# Nanobody mutations against a Marchantia glutaredoxin domain

The target was a glutaredoxin domain-containing protein from the liverwort Marchantia polymorpha, and the sequence used may be just one domain of it. The binder was a 114-residue nanobody, numbered sequentially rather than by an antibody scheme.

Target sequence: MICSKNSENAVVVYSKSWCPYCGRVKSLFRELGVEFLLIELDNLVEEQEVQEALRRLTRQSTVPNIFIGGKHIGGCDDTMDLHRRGQLMPLLTAAGAKISKS

Starting nanobody: QVQLVETGGGLVQPGGSLRLSCTASGFSLSNEIVTWYRQAPGKQRELVAVIMPNPGRTNYTDSVRGRFTISRDNTKNMVYLQMNSLKPEDTAVYYCNVILLNSWGQGTQVTVSS

The site spanned a target loop at Gly69, strand residues including Lys71 and Ile73, and helical residues from Leu82 to Ala95. It mixed nonpolar surface with the polar side chains of Lys71, Arg85 and Gln87. The nanobody's CDR1 lay near Lys71, CDR2 covered Ala94, and CDR3 reached from Ile73 to Gln87, where binder Asn97 made a hydrogen bond.

Nothing was measured in a laboratory: every structure and outcome was computed. Each trial mutated the current lead, initially the starting nanobody, and was compared with it.

## Trial 1: Leu100 to Asn

Mutating Leu100 to Asn in CDR3 was predicted to impair binding. The leucine had rested against target Lys71, Ile73 and Leu82, and the variant could not be placed with confidence. Asparagine is similar in size but polar, probably a poor match for this largely hydrocarbon patch.

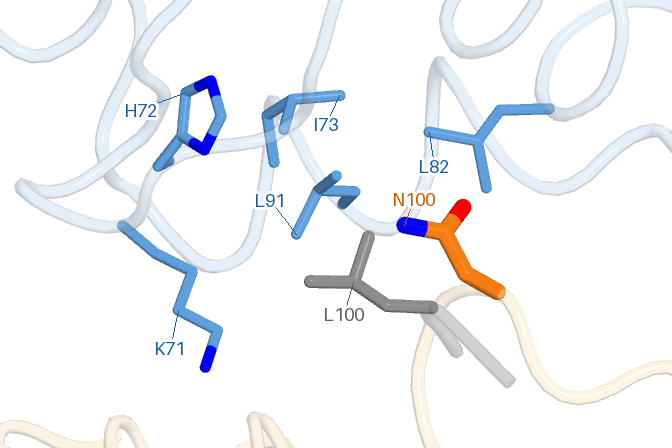
Leu100 to Asn, overlaid on the earlier pose near target Lys71, Ile73 and Leu82, with the old side chain gray, the new one orange and target residues blue. Each close-up shows one of several predicted models, with close polar atoms joined by dashes; a bond that most other predictions lack is treated as absent in the text.

## Trial 2: Ile33 to Thr

The CDR1 mutation Ile33 to Thr scored below the current lead. Isoleucine had contacted target Leu91 and Lys71, whose long stem offers nonpolar surface. Threonine keeps the branching but is shorter and carries a hydroxyl, which may have weakened that packing. No reliable pose emerged.

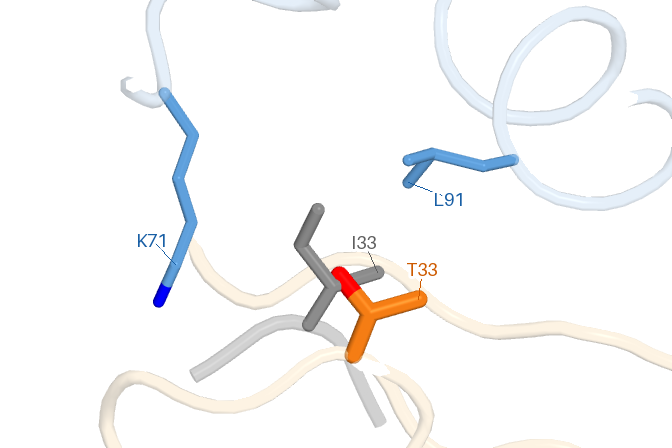
Ile33 to Thr beside target Lys71 and Leu91.

## Trial 3: Val50 to Gln and Ile99 to Arg

Together, Val50 to Gln in CDR2 and Ile99 to Arg in CDR3 ranked lower. Val50 had sat against target Ala94, and Ile99 against target Gln87. Both mutations put longer, polar groups where compact nonpolar ones had been. The resulting pose was uncertain, and either could have been responsible.

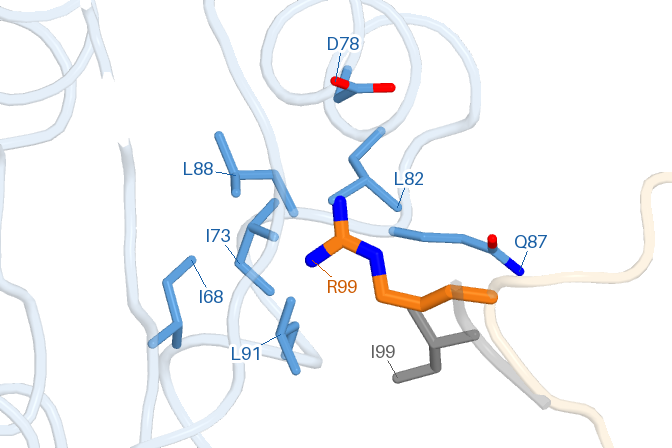
Ile99 to Arg, overlaid on the earlier pose, with target residues including Leu82, Gln87 and Leu91.

## Trial 4: Asn59 to Tyr and Asn102 to Ser

Asn59 to Tyr in CDR2, paired with Asn102 to Ser in CDR3, underperformed in silico. The asparagines had touched target Ala94 and Arg85, respectively. A tyrosine ring might have crowded the helix and a serine might have fallen short of the arginine, but no dependable pose was available to check either idea.

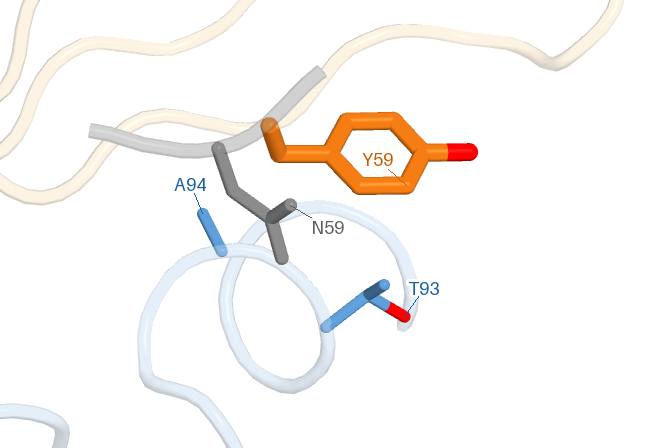
Asn59 to Tyr near target Thr93 and Ala94.

## Trial 5: Ile33 to Asp

With Ile33 mutated to Asp, the nanobody was predicted to bind worse. Its placement became uncertain. Although an acid could in principle pair with target Lys71, the isoleucine had also covered target Leu91, and burying a charge there would probably be costly.

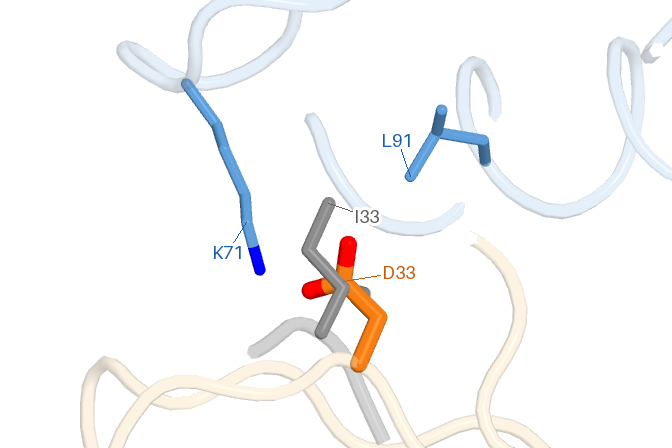
Ile33 to Asp beside target Lys71 and Leu91.

## Trial 6: Ile33 to Val and Ile99 to Phe

The combination of Ile33 to Val and Ile99 to Phe scored below the current lead. Both positions stayed nonpolar, but the side chain against target Lys71 and Leu91 shrank, while the one against target Gln87 grew. The complex was not confidently modelled, and the two effects could not be separated.

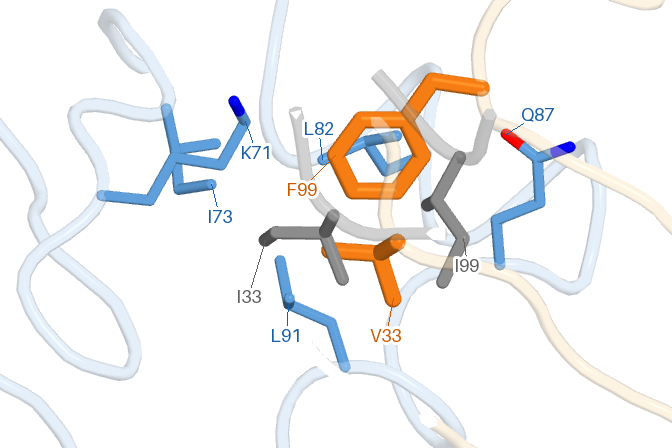
Ile33 to Val and Ile99 to Phe, with target residues including Lys71, Gln87 and Leu91.

## Trial 7: Asn102 to Leu

Asn102 to Leu ranked lower. Asparagine had lain against target Arg85, and the variant gave no trustworthy pose. A small polar amide may suit the arginine's charged surroundings better than leucine does, although no hydrogen bond from Asn102 had been seen.

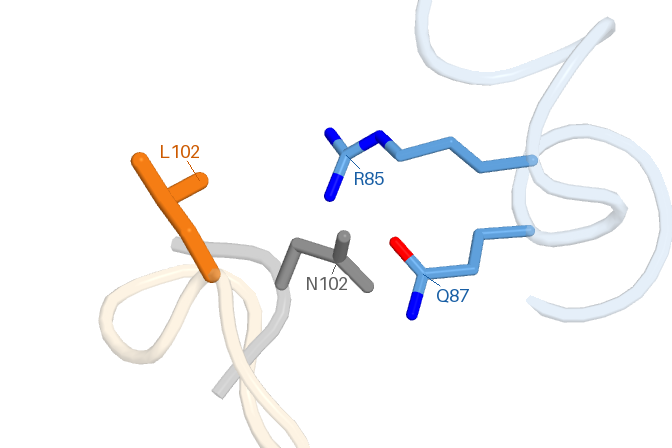
Asn102 to Leu near target Arg85 and Gln87.

## Trial 8: Glu32 to Asp and Met52 to Gln

Mutating Glu32 to Asp in CDR1 and Met52 to Gln in CDR2 was predicted to impair binding. Glu32 had only grazed target Lys71, whereas Met52 had spread over target Gly69, Ala94 and Ala95. Adding polarity over that nonpolar surface was a plausible cause, but it was not isolated, and the variant's pose remained unresolved.

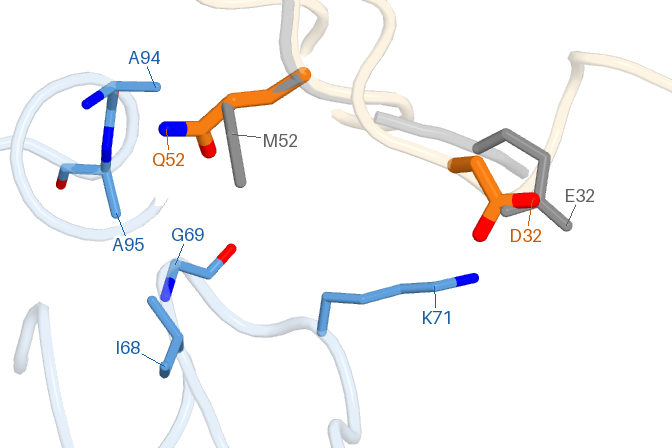
Met52 to Gln and Glu32 to Asp, overlaid on the earlier pose near target Gly69, Lys71, Ala94 and Ala95.

## Trial 9: Ile33 to Leu

Ile33 to Leu underperformed the current lead in silico. Leucine matches isoleucine in size and nonpolar character but branches farther from the backbone, and it yielded no convincing pose. Together with the threonine and aspartate results, this suggested that packing against target Lys71 and Leu91 depended on isoleucine's shape as well as its chemistry.

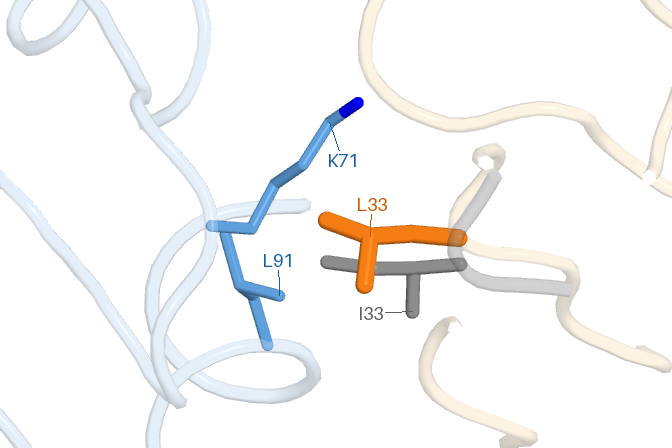
Ile33 to Leu beside target Lys71 and Leu91.

## Trial 10: Asn59 to Ser

Asn59 to Ser was predicted to improve binding and became the current lead. Asparagine had touched target Ala94; serine kept that contact and added target Thr93. The shorter side chain may have let CDR2 settle closer to the helix. That reading also fitted the earlier tyrosine result, though tyrosine was never tried alone.

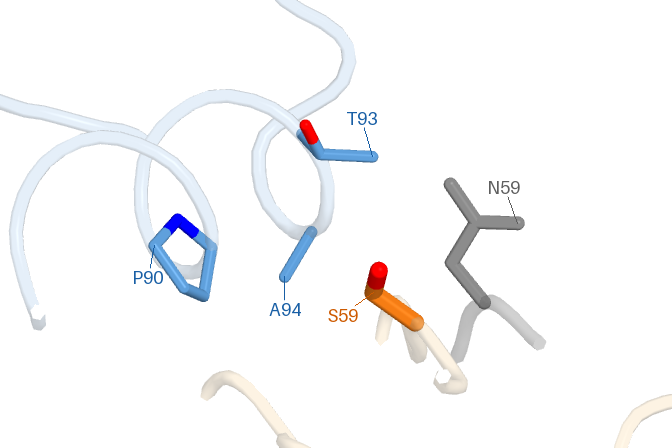
Asn59 to Ser near target Pro90, Thr93 and Ala94.

## Trial 11: Pro53 to Ile and Leu100 to Phe

Pro53 to Ile in CDR2, combined with Leu100 to Phe, ranked lower. Pro53 had only brushed target Lys71, while Leu100 had fitted against target Lys71, Ile73 and Leu82. Removing proline might have loosened the loop, or the aromatic ring might have fitted poorly. The pose was too uncertain to tell.

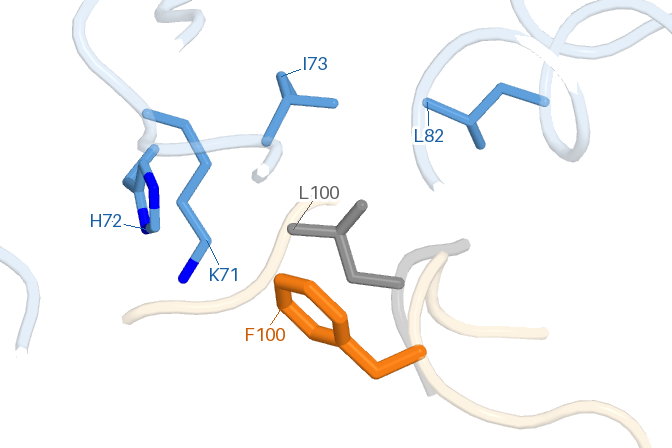
Leu100 to Phe near target Lys71, His72, Ile73 and Leu82.

## Trial 12: Met52 to Thr and Asn102 to Glu

The variant carrying Met52 to Thr and Asn102 to Glu scored far below the current lead. In that lead, Met52 covered target Gly69, Leu91, Ala94 and Ala95, a span threonine would struggle to match. Glutamate offered an opposite charge to target Arg85, yet the pair produced no reliable pose. Neither mutation could be blamed individually.

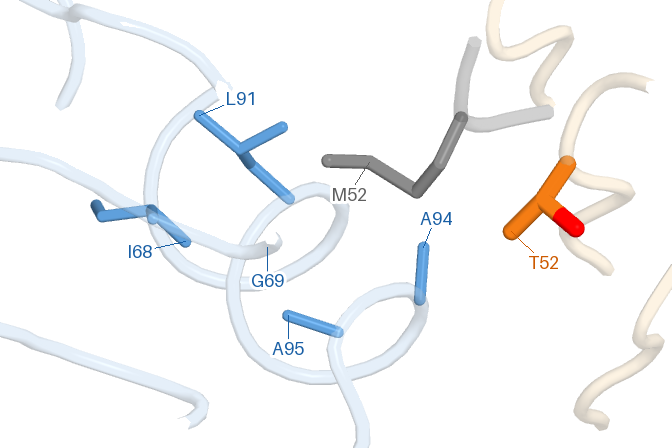
Met52 to Thr near target Ile68, Gly69, Leu91, Ala94 and Ala95.

## Trial 13: Asn31 to Asp and Ile99 to Val

With Asn31 to Asp in CDR1 and Ile99 to Val, the nanobody was predicted to bind far better, and both mutations entered the current lead. Position 31 kept its backbone hydrogen bond to target Lys71. Position 99 kept both its backbone hydrogen bond to target Arg85 and its packing against target Gln87.

Elsewhere, binder Pro53 settled against Lys71, binder Glu32 lost a salt bridge to that lysine, and binder Arg57 left target Ala94. These shifts did not clearly explain so large a gain. Aspartate may have complemented the lysine's charge, and valine may have eased the fit, but neither was tested alone.

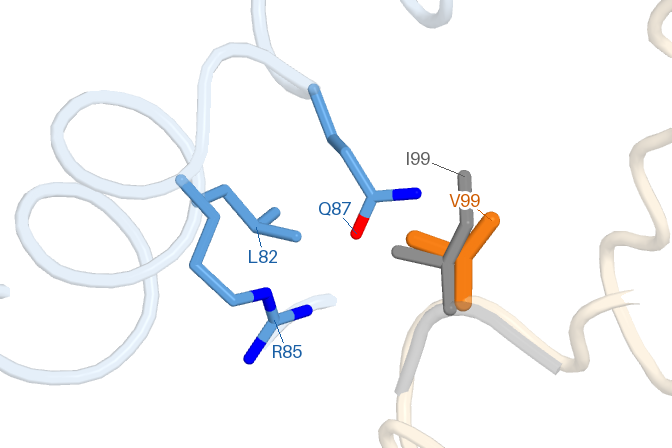
Ile99 to Val near target Leu82, Arg85 and Gln87.

## Trial 14: Val99 to Ser and Leu100 to Ile

Val99 to Ser together with Leu100 to Ile ranked far lower. Serine kept the backbone hydrogen bond to target Arg85 but lost the packing on target Gln87. Isoleucine held target Ile73 while losing Lys71 and Leu82. Binder Pro53 also left Lys71 as binder Glu32 regained its salt bridge. Thinner CDR3 packing was the likely cause, with each mutation's share unknown.

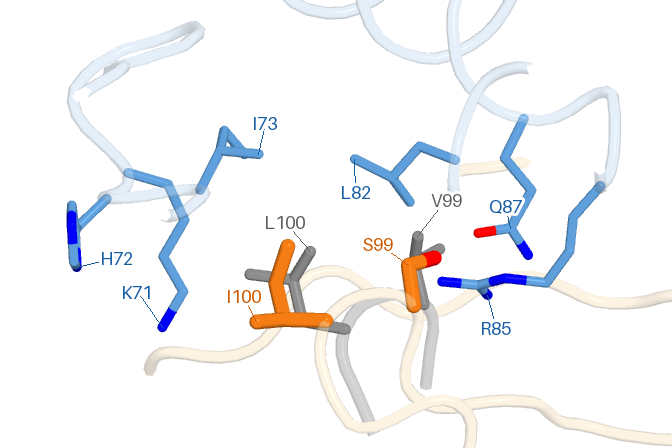
Val99 to Ser and Leu100 to Ile, with target residues including Lys71, Ile73, Leu82 and Gln87.

## Trial 15: Val99 to Leu

In silico, Val99 to Leu underperformed by a wide margin. Leucine retained the contacts with target Arg85 and Gln87 and added target Leu82, while binder Val50 reached target Pro90. Again the Glu32 salt bridge returned and Pro53 left target Lys71. Added contacts thus did not guarantee a better prediction; the larger side chain may have nudged the nanobody out of its preferred seating.

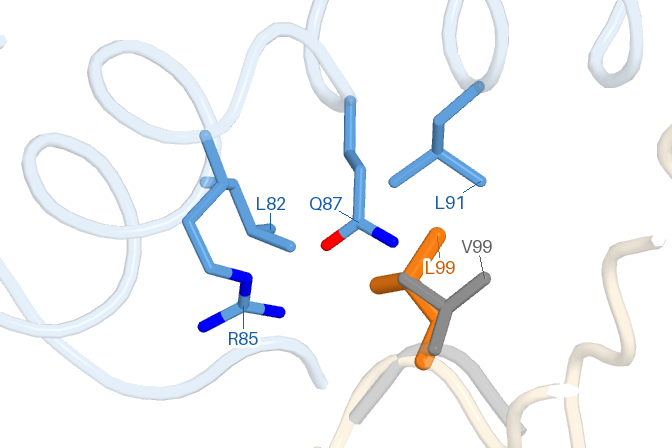
Val99 to Leu near target Leu82, Arg85, Gln87 and Leu91.

## Trial 16: Asn102 to Arg

Asn102 to Arg was predicted to impair binding severely. Arginine formed a salt bridge with target Asp81 but brought its positive charge close to target Arg85, where asparagine had packed. Binder Val99 lost its backbone hydrogen bond to Arg85, and binder Leu100 lost target Leu82.

Binder Glu32, Tyr37 and Arg57 gained contacts with target Lys71, Gln87 and Ala94, respectively. Charge repulsion and a disturbed CDR3 apparently outweighed those gains.

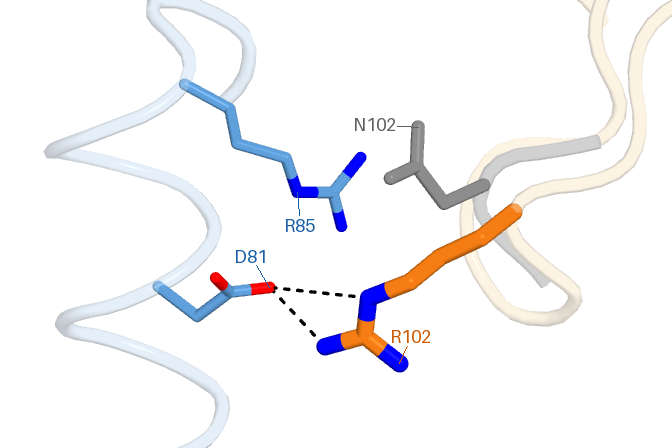
Asn102 to Arg near target Asp81 and Arg85.

## Trial 17: Asp31 to Trp

Asp31 to Trp scored below the current lead. The backbone hydrogen bond to target Lys71 survived, and the large ring gained no contact. Losing a negative charge near the lysine was a plausible explanation, although the contacts themselves showed no cause.

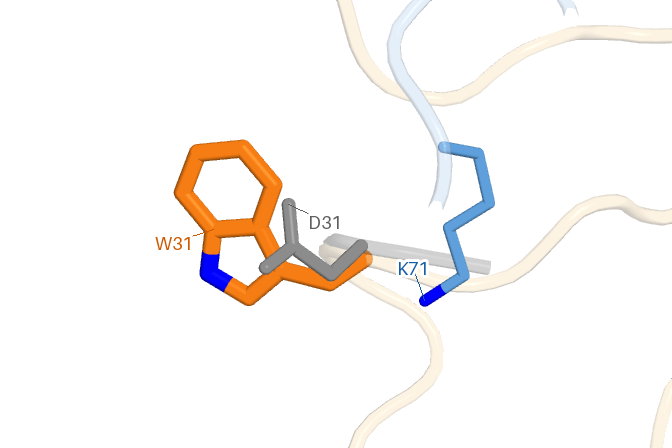
Asp31 to Trp beside target Lys71.

## Trial 18: Arg57 to Leu

The CDR2 mutation Arg57 to Leu outperformed the current lead in silico and was carried forward. Arginine had touched target Ala95, and leucine covered both Ala95 and Gly69. Binder Met52 additionally reached target Ile68, and binder Val99 reached target Leu91. An uncharged, nonpolar side chain probably suited this glycine and alanine surface better and allowed closer packing.

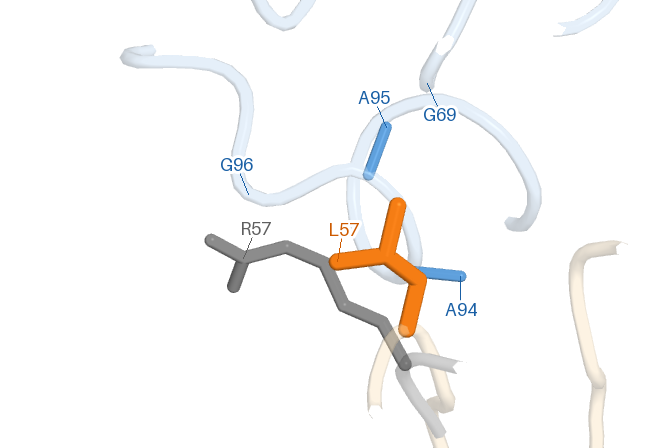
Arg57 to Leu near target Gly69, Ala94, Ala95 and Gly96.

## Trial 19: Leu100 to Ala

Once Leu100 was mutated to Ala, the nanobody was predicted to bind far worse. No credible pose remained. A methyl group presumably could not span target Lys71, Ile73 and Leu82 as leucine had. Along with the asparagine result, this pointed to a need for both nonpolar character and reach.

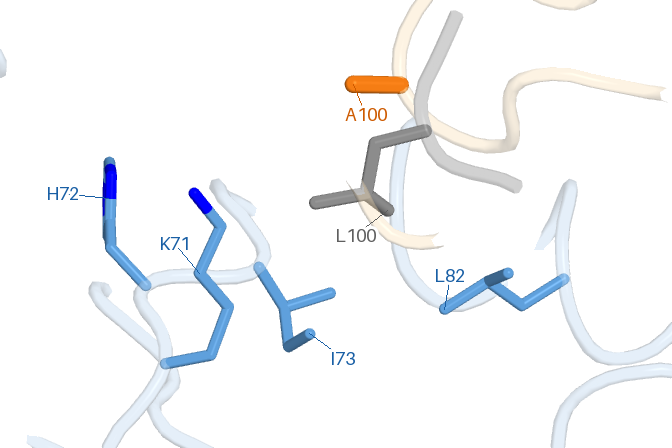
Leu100 to Ala near target Lys71, His72, Ile73 and Leu82.

## The final design and what the predictions favor

The best design came from trial 18 and carried Asn31 to Asp, Arg57 to Leu, Asn59 to Ser and Ile99 to Val. It ranked far higher than the starting nanobody, with a confidently predicted interface.

Final nanobody: QVQLVETGGGLVQPGGSLRLSCTASGFSLSDEIVTWYRQAPGKQRELVAVIMPNPGLTSYTDSVRGRFTISRDNTKNMVYLQMNSLKPEDTAVYYCNVVLLNSWGQGTQVTVSS

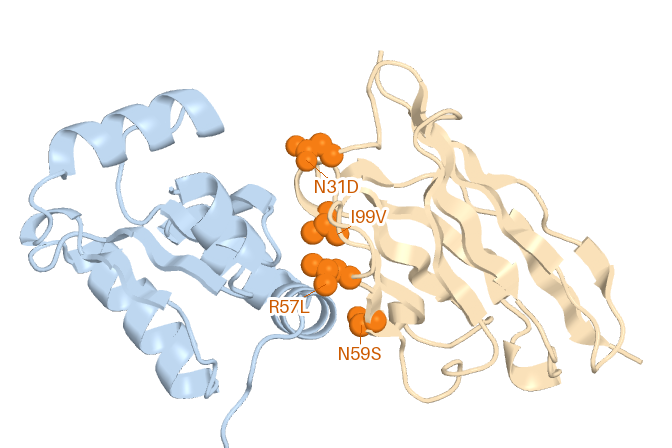
The final complex, with the target pale blue, the binder pale orange and the side chains that differ from the start as orange spheres.

The predictions favored a closely fitted nonpolar core: binder Ile33 against target Lys71 and Leu91, Leu100 against target Lys71, Ile73 and Leu82, and compact Val99 against target Gln87 and Leu91. In CDR2, they favored Leu57 over target Gly69 and Ala95. Binder Val50 and Met52 covered target Ala94 and its surroundings, though both were mutated only in pairs.

Polar contacts bordered that core. In the final model, binder Asp31 made a salt bridge and a backbone hydrogen bond with target Lys71, and the small Ser59 hydrogen-bonded to the backbone of target Pro90. Neutral Asn102 remained the preferred partner for target Arg85. Binder Tyr37 and Asn97 hydrogen-bonded to target Gln87, and Leu47 rested on Pro90, but these positions went untested.

The predictions argued against polar or reshaped side chains at binder position 33, polar or truncated ones at 100, leucine at 99, tryptophan at 31, and leucine or a positive charge at 102. Overall, they favored side chains sized to this surface over extra bulk or a salt bridge gained at the expense of packing.